The starting design was a 114-residue nanobody set against strands, helices and a loop of an AraC-binding-like domain-containing protein from Bradyrhizobium brasilense. Binding was never measured; all structures and outcomes here are computed predictions.

Target sequence: MMTQSPDIIGFRFSTADFGQRDRLPIFREQIGRMIVKLDPEPLSVGAFHAEANVRELPGLGIGSWACSNLKFARPRELLDGNDDLVLTIITSGNTRASQRGRDVELGPGQAVLQSSAEAGNMVVPVSPSRFVGLRLPRKALALLVRDPEDMLNRSLPANPRRCVCWRSTSGS

Starting binder: QVQLQESGGGLVQAGGSLRLSCAASGSTGRIEMAGWYRQAPGKQREFVAISIRRNTYYAGSVKGRFTISRDNAKNTVYLQMNSLEPEDTAVYYCNVQIDMESYWGQGTQVTVSA

Predicted structure:
């Protein structure tokens, strides 16, 4: 190894590993409020599901998610002065993102950018969805997206070749 | 290869205490998630306690009596079990995640006599 790797925080989580009565409290407290700073709530009575692969690097949070029947809310009381941006990329299923008075429906190959500094939510219906989340400082995200402030809570194509909103990583 | 060494089980009278240990060796990675599970004869394995980062959560039947803790310098997870009841009799398994991989201990018997 030419250099030491930075400390990487990483784990896998699944609600299926716990009994029915413990799933929501564990998910809400251990993942929702402590890791992603969101308040998860099932949309309806009945089973919900969440699986996550979570990694934290200096200046970068990465999550790979499979979820159903969940609303992830950031109410005003959970705002803590963090102003990172979260880019969510849908790989299968559907989600709805709400922030700044807009609701945006997202399907596979679409993305949305939300601010951690504002109230909002993300809704995953009963039909399962998979998505990847990236949490970055605003300056770092500007390397990937033109004018990130103008793009908040709008549907973006995830493919760089389909939208000028993405910056080229090599300057080409 | 990661190996887990569990210890601290045994026979104890009701109301007594035991401390289980689960030491991970064979890896330079640290424990990112740790848990304790138990299985009584003829029953399904059940959740006891979990720790992710600095947070903990306990099954209702053990909350207030059991405490999960970690010593990251030793890559060791503990379960302090107080006010033991005969219903706590089971084989206890530790589960840890290192480098995104899950490992299970071989189990240690805890028997609580009336």
């Amino acid at each position: 190894m030419m250099t030491q790797s930075p400390d990487i925080i990483g784990f896998r989580f699944s609600t299926a590993d716990f009994g029915q009565r413990d799933r929501l409290p564990i998910f809400r407290e251990q993942i929702g409020r402590m890791i992603v700073k969101l308040d998860p709530e099932p949309l309806s009575v009945g089973a919900f599901h969440a699986e996550a692969n979570v990694r934290e690097l200096p200046g970068l949070g990465i999550g790979s998610w499979a979820c159903s029947n969940l609303k992830f809310a950031r109410p005003r009381e959970l705002l803590d002065g963090n102003d990172d941006l979260v880019l969510t990329i849908i790989t299968s299923g559907n989600t709805r993102a709400s922030q700044r008075g807009r609701d945006v429906e997202l399907g596979p190959g679409q993305a949305v950018l939300q601010s951690s500094a504002e109230a909002g939510n993300m809704v995953v219906p009963v039909s399962p969805s998979r998505f990847v989340g990236l949490r970055l400082p605003r300056k770092a995200l500007a390397l990937l997206v033109r004018d990130p402030e103008d793009m908040l809570n709008r549907s973006l194509p995830a493919n760089p070749r389909r939208c000028v909103c993405w910056r080229s990583t090599s300057g080409s | 290869q990661v190996q887990l060494q569990e210890s601290g089980g045994g026979l104890v009278q009701a109301g007594g205490s035991l401390r289980l240990s689960c030491a991970a060796s064979g890896s330079t990675g640290r424990i990112e998630m740790a848990g304790w599970y138990r299985q009584a004869p003829g029953k399904q394995r059940e959740f006891v306690a979990i720790s992710i980062r600095r947070n903990t959560y306990y099954a209702g039947s053990v909350k207030g009596r059991f405490t999960i803790s970690r010593d990251n310098a030793k890559n060791t997870v503990y379960l302090q079990m107080n006010s033991l009841e005969p219903e706590d009799t089971a084989v206890y398994y530790c589960n840890v995640q290192i480098d995104m991989e899950s490992y299970w201990g071989q189990g240690t018997q805890v028997t609580v006599s009336a």

Numbering is sequential along each chain, not by an antibody scheme. The binder's Glu32 and Met33 in CDR1 and Gln97 and Met100 in CDR3 lay along the target strand from Ile9 to Arg12. Its framework Phe47 and CDR2 Ile50 met target Phe18, while its Ile52 and Arg53 bridged strand and helix. Binder Tyr57 rested on the target's helical Asp22, Pro25, Ile26 and Gln30, hydrogen bonding to Asp22.

With Glu32 to Ser, Arg54 to Leu and Tyr58 to Ser, the first mutant was predicted to bind the target more avidly. Where Glu32 had leaned on target Ile9 and Gly10, serine hydrogen bonded to the Gly10 backbone. CDR2 positions 54 and 58 had no lasting contact before or after. Elsewhere, the backbone of binder Gly60 gained a hydrogen bond to target Asp22, and binder Gln97 reached target Phe11. A smaller residue 32 may have eased the fit, but no mutation was isolated. This mutant became the baseline.

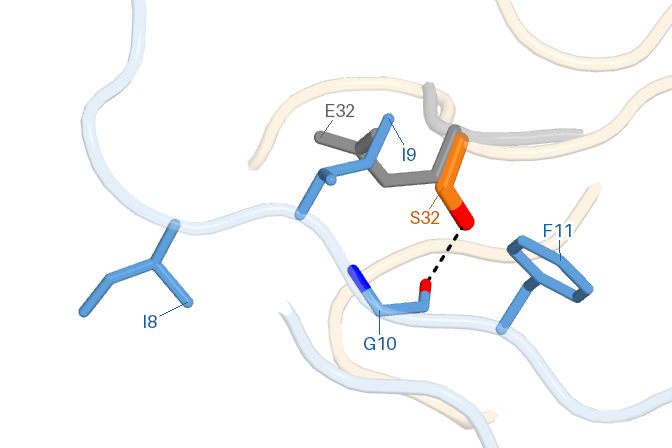
Binder Glu32 to Ser beside target Ile9, Gly10 and Phe11, with the old side chain gray, the new one orange and target residues blue. Only one of the repeated predictions is pictured each time, with dashes for its possible hydrogen bonds; the discussion ignores those that don't recur across predictions.

The predicted consequence of Arg53 to Pro was weakened binding. This CDR2 residue traded target Ile35 for Ile9 and Phe11. Binder Asn55 gained a hydrogen bond to target Gln30, but the binder's Thr56 backbone lost its own, and its Ile52 and Gln97 left target Phe11. Proline's constrained backbone may have distorted the loop. The baseline stood.

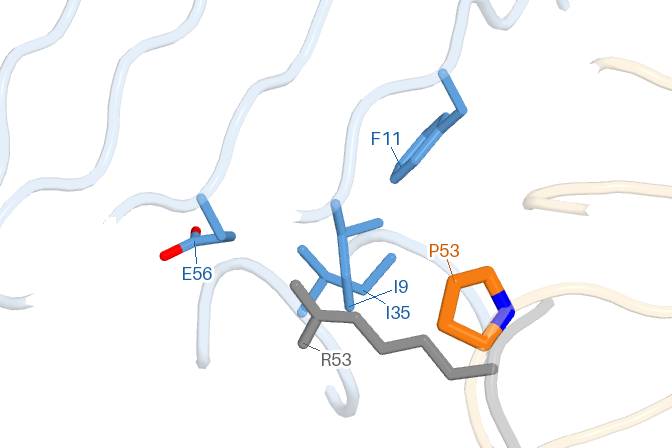
Binder Arg53 to Pro, with target Ile9, Phe11 and Ile35.

If the binder underwent Ser32 to Thr, Tyr57 to Ser and Gln97 to Arg, its complex was expected to form far less readily. No reliable placement emerged, so new contacts could not be read. Losing both the tyrosine on the helix and the glutamine that bonded to the backbone of target Arg12 plausibly loosened separate parts of the interface at once. None of the mutations was kept.

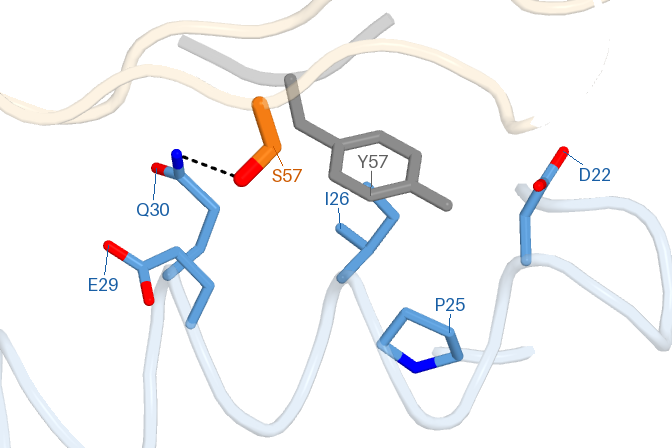
Binder Tyr57 to Ser, with target Asp22, Pro25, Ile26 and Gln30.

Next came Ser102 to Tyr, which tended to worsen predicted binding. The CDR3 serine had made no regular contact, whereas tyrosine hydrogen bonded to the backbone of target Arg12. The contacts did not explain the decline, and serine stayed.

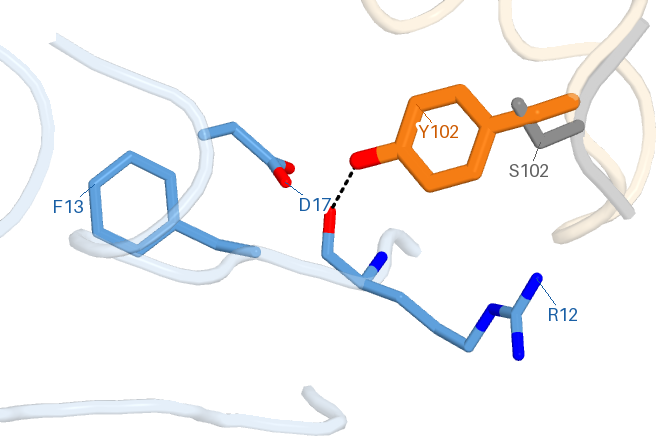
Binder Ser102 to Tyr, with target Arg12, Phe13 and Asp17.

With Ser32 to Ala, the binder was predicted to bind much as before. Alanine gave up the hydrogen bond to target Gly10 and only grazed the strand, while binder Gln97 slipped off target Phe11. This suggested that the serine hydroxyl was dispensable as long as the side chain stayed small. The baseline kept serine.

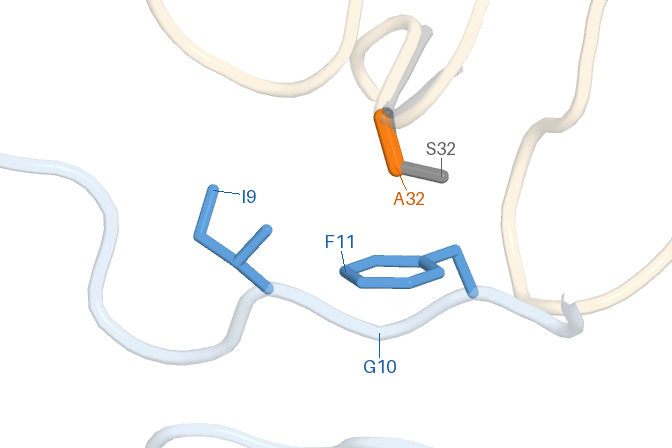
Binder Ser32 to Ala, with target Ile9, Gly10 and Phe11.

The computed consequence of Arg30 to His, Ile52 to Tyr and Ser102 to Gly was greatly weakened binding. Ile52 had sat against target Phe11, Phe13 and Gln30; tyrosine kept Phe11 and reached Ile35. Binder residue 30 exchanged target Pro6 for a faint touch on Ser5, and Gly102 brushed target Arg12. Target Asp22 lost its packing with binder Tyr57 and its bond to Gly60. The bulkier residue 52 may have shifted the binder, though its share was not separable. The mutant was dropped.

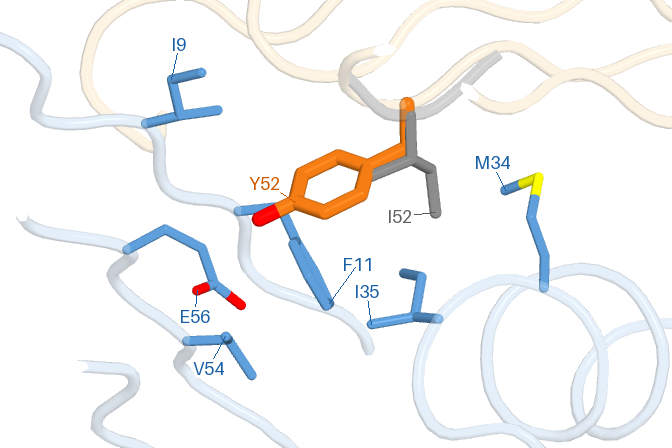
Binder Ile52 to Tyr, with target Ile9, Phe11, Met34 and Ile35, the old binder laid onto the new pose.

If the binder underwent Arg30 to Leu, its complex was expected to form about as readily. The CDR1 arginine had rested on target Pro6, and leucine found no consistent partner, so that contact seemed to contribute little. The baseline was unchanged.

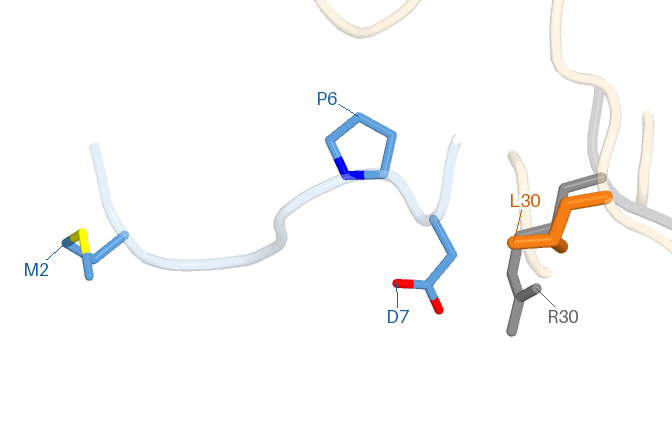
Binder Arg30 to Leu, with target Met2, Pro6 and Asp7.

Next came Thr56 to Phe, which tended to leave modelled binding alone. Both versions of this CDR2 residue hydrogen bonded to target Gln30 through their own backbone, which probably explained why so different a side chain was tolerated. Threonine was retained.

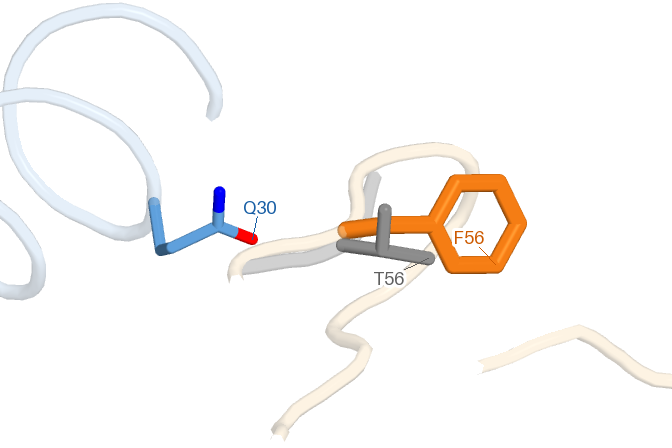
Binder Thr56 to Phe, with target Gln30.

With Met100 to Lys, the binder was predicted to bind less avidly. Like methionine, lysine lay against target Gly10, Phe11, Asn53 and Arg55. It added a hydrogen bond to Asn53, but lost the backbone bond to target Arg12 and brought a positive charge close to Arg55. Repulsion and the missing backbone bond likely outweighed the gain. Methionine stayed.

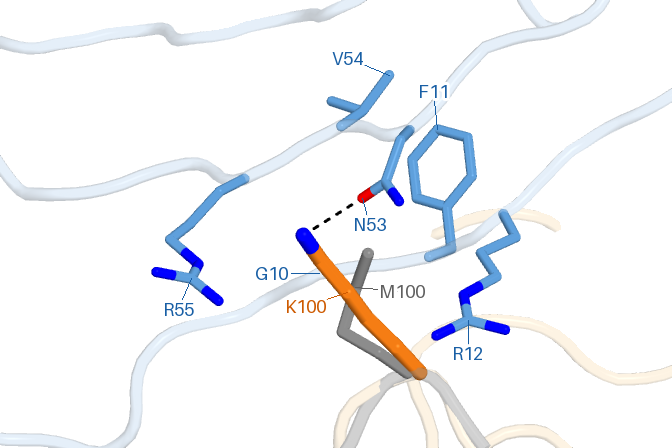
Binder Met100 to Lys, with target Phe11, Arg12, Asn53 and Arg55.

The predicted consequence of Ser32 to Arg, Ile52 to Phe and Arg53 to Lys was much weaker binding. Arg32 leaned on target Ile9 without the bond to Gly10. Phe52 swapped target Phe13 for Ile31, and Lys53 moved from target Ile35 to Met34. Binder Met33, Thr56 and Met100 also lost their holds on target Phe11, Gln30 and Asn53, respectively. Added bulk at 32 and 52 may have crowded the interface. The baseline stood.

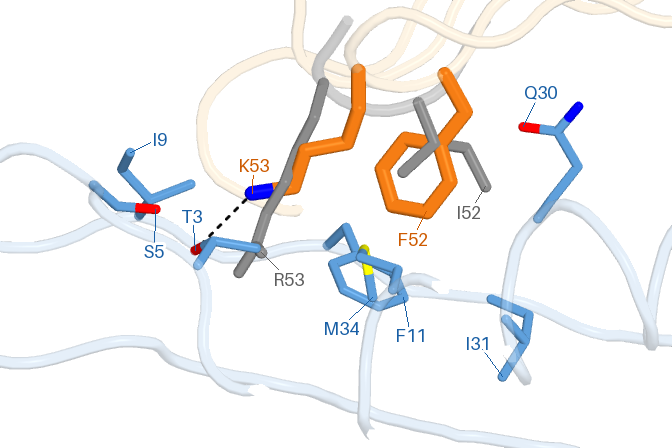
Binder Ile52 to Phe and Arg53 to Lys, with target Phe11, Gln30, Ile31 and Met34.

If the binder underwent Asn55 to Gly, its complex was expected to form more readily. Asparagine had pressed against target Gln30, whereas glycine only skimmed Gln30 and Met34, so added contact was not the explanation. Glycine allows backbone angles that other residues resist, and may have let CDR2 settle more comfortably beside the helix. This mutant became the baseline.

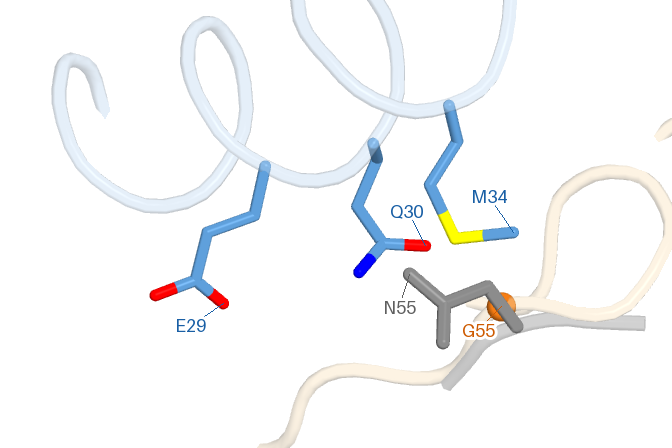
Binder Asn55 to Gly, with target Glu29, Gln30 and Met34.

Next came Thr56 to Gln, Tyr57 to Val and Met100 to His, which together worsened predicted binding sharply. Residue 56 lost its backbone bond to target Gln30. Valine met target Ile26, Glu29 and Gln30 but not Asp22 or Pro25, and binder Gly60 also released Asp22. Histidine added hydrogen bonds to target Arg55 and the backbones of Phe11 and Val54, although binder Met33 and Gln97 lost some packing on the strand. The new bonds apparently could not offset the losses, and the mutant was set aside.

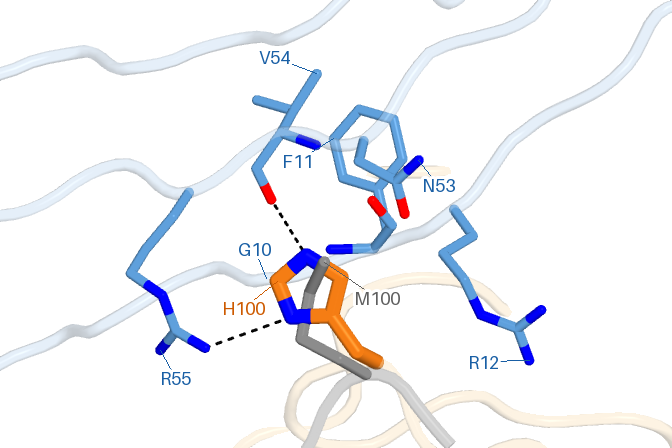
Binder Met100 to His, with target Phe11, Arg12, Val54 and Arg55.

With Arg30 to Lys, Ser32 to Glu and Tyr57 to Gly, the binder was predicted to bind far less avidly. Residue 30 remained unengaged, and Glu32 merely brushed target Ile9 and Gly10, without serine's hydrogen bond. Glycine surrendered all of the tyrosine's helical contacts for a glancing touch on target Met34. Removing the ring was probably the larger cost, though it was not tested alone. Nothing was carried forward.

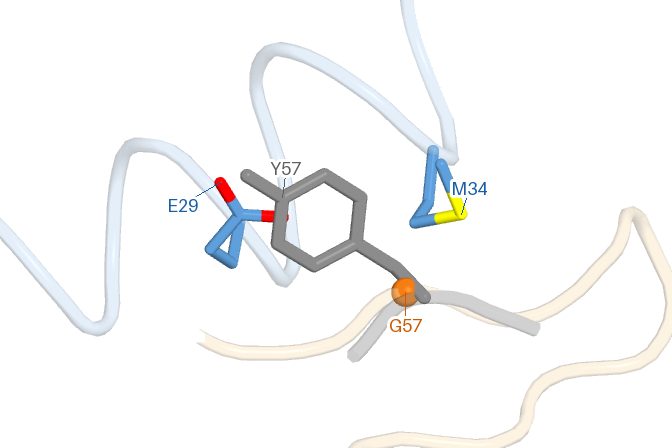
Binder Tyr57 to Gly, with target Glu29 and Met34, the old binder laid onto the new pose.

The computed consequence of Arg30 to Ser was essentially preserved binding. Neither side chain held the target steadily, which again suggested that this position needed neither length nor charge. The baseline kept arginine.

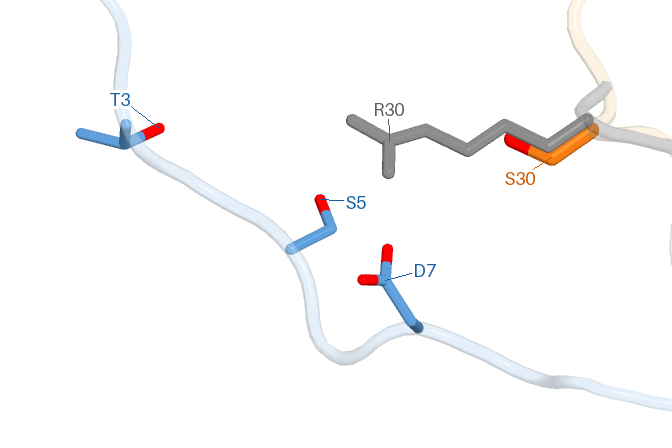
Binder Arg30 to Ser, with target Thr3, Ser5 and Asp7.

If the binder underwent Ser32 to Leu, its complex was expected to form less readily. Leucine replaced the hydrogen bond with packing against target Ile9 and Gly10, and binder Met100 picked up packing on target Arg12. Because alanine had lost the same bond without evident cost, size was the likelier problem: a large side chain may hold CDR1 away from the strand. Serine stayed.

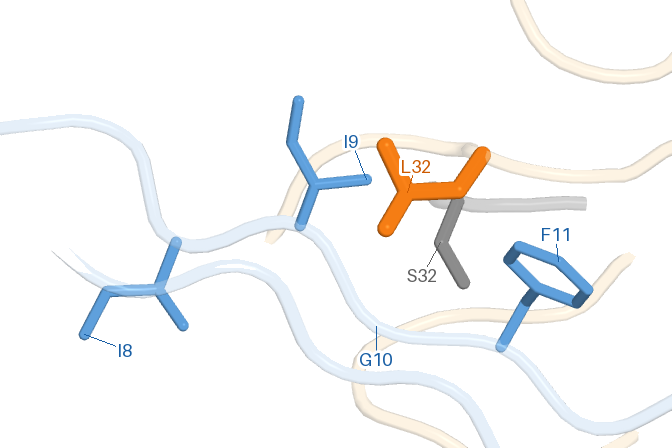
Binder Ser32 to Leu, with target Ile9, Gly10 and Phe11.

Next came Tyr57 to Arg, Gln97 to Asn and Met100 to Phe, which together greatly worsened modelled binding. The mutant could not be placed on the target with confidence. Arginine may have been a poor substitute for the flat ring on the helix, asparagine too short to reach the backbone of target Arg12, or phenylalanine too rigid for methionine's place on the strands. The baseline stood.

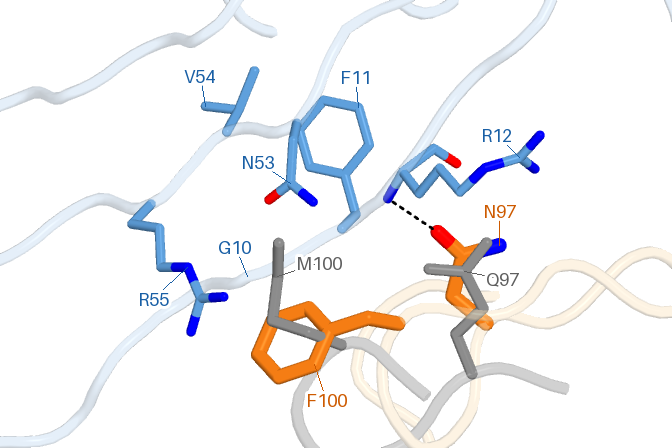
Binder Met100 to Phe and Gln97 to Asn, with target Gly10, Phe11, Arg12 and Asn53.

With Arg30 to Asp, Leu54 to Met and Tyr57 to Leu, the binder was predicted to bind much less avidly. Residue 30 still had no firm partner, and residue 54 still only grazed target Met34. Leu57 kept target Ile26 and Gln30 but lost Pro25 and Asp22, and binder Gly60 lost Asp22 too. New contacts from binder Tyr37 to target Phe18, and from binder Ile50 and Ile52 to target Gln30, did not compensate. Hydrophobicity alone seemed insufficient at 57, and the mutant was dropped.

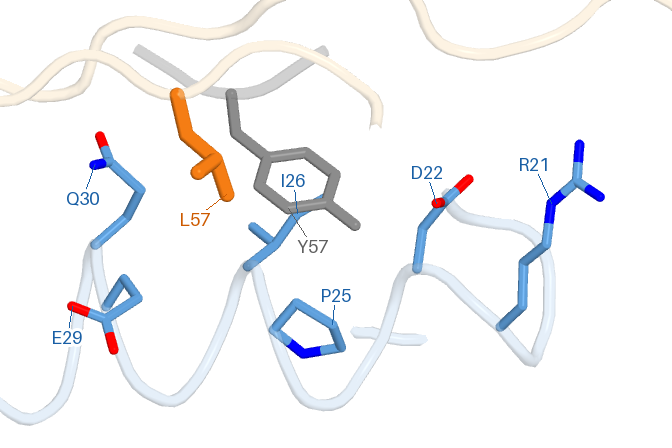
Binder Tyr57 to Leu, with target Asp22, Pro25, Ile26 and Gln30.

The best design overall carried Glu32 to Ser, Arg54 to Leu, Asn55 to Gly and Tyr58 to Ser. It was predicted to bind far better than the starting design, with a confidently modelled interface.

Final binder: QVQLQESGGGLVQAGGSLRLSCAASGSTGRISMAGWYRQAPGKQREFVAISIRLGTYSAGSVKGRFTISRDNAKNTVYLQMNSLEPEDTAVYYCNVQIDMESYWGQGTQVTVSA

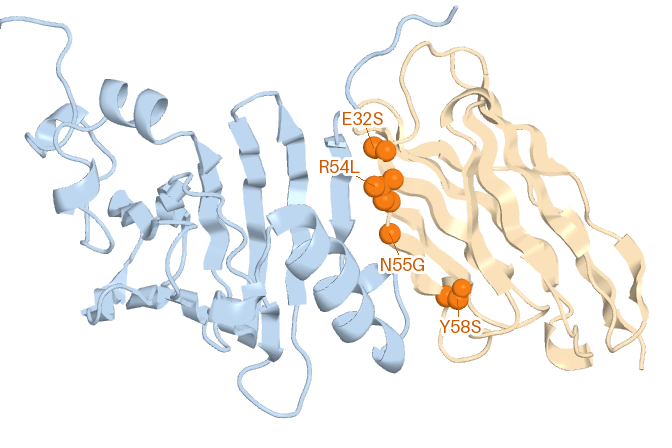
The whole final complex, with the target pale blue, the binder pale orange and side chains that differ from the start as orange spheres.

Taken together, the predictions favored a binder that held the target's strand and helical face at once. On the helix, they favored tyrosine at binder position 57, with a ring to cover target Pro25, Ile26 and Gln30 and a hydroxyl for Asp22, supported by the binder's Gly60 backbone. Every mutant lacking that tyrosine fared far worse, though each carried other mutations too. Nearby, glycine was preferred to asparagine at binder position 55. The binder's hydrophobic Met33, Phe47, Ile50 and Ile52 covered target Phe11, Phe13 and Phe18.

Along the strand, the predictions favored a small serine or alanine at binder position 32 and an uncharged methionine at 100, which joined binder Gln97 in hydrogen bonding to target Arg12. Binder positions 30 and 56 tolerated the single substitutions tried. The binder changes to avoid were bulk at 32, proline at 53, a positive charge at 100 beside target Arg55, tyrosine at 102 and, less certainly, aromatic rings at 52. New hydrogen bonds did not by themselves improve predicted binding, particularly when the existing hold on target Asp22 was lost.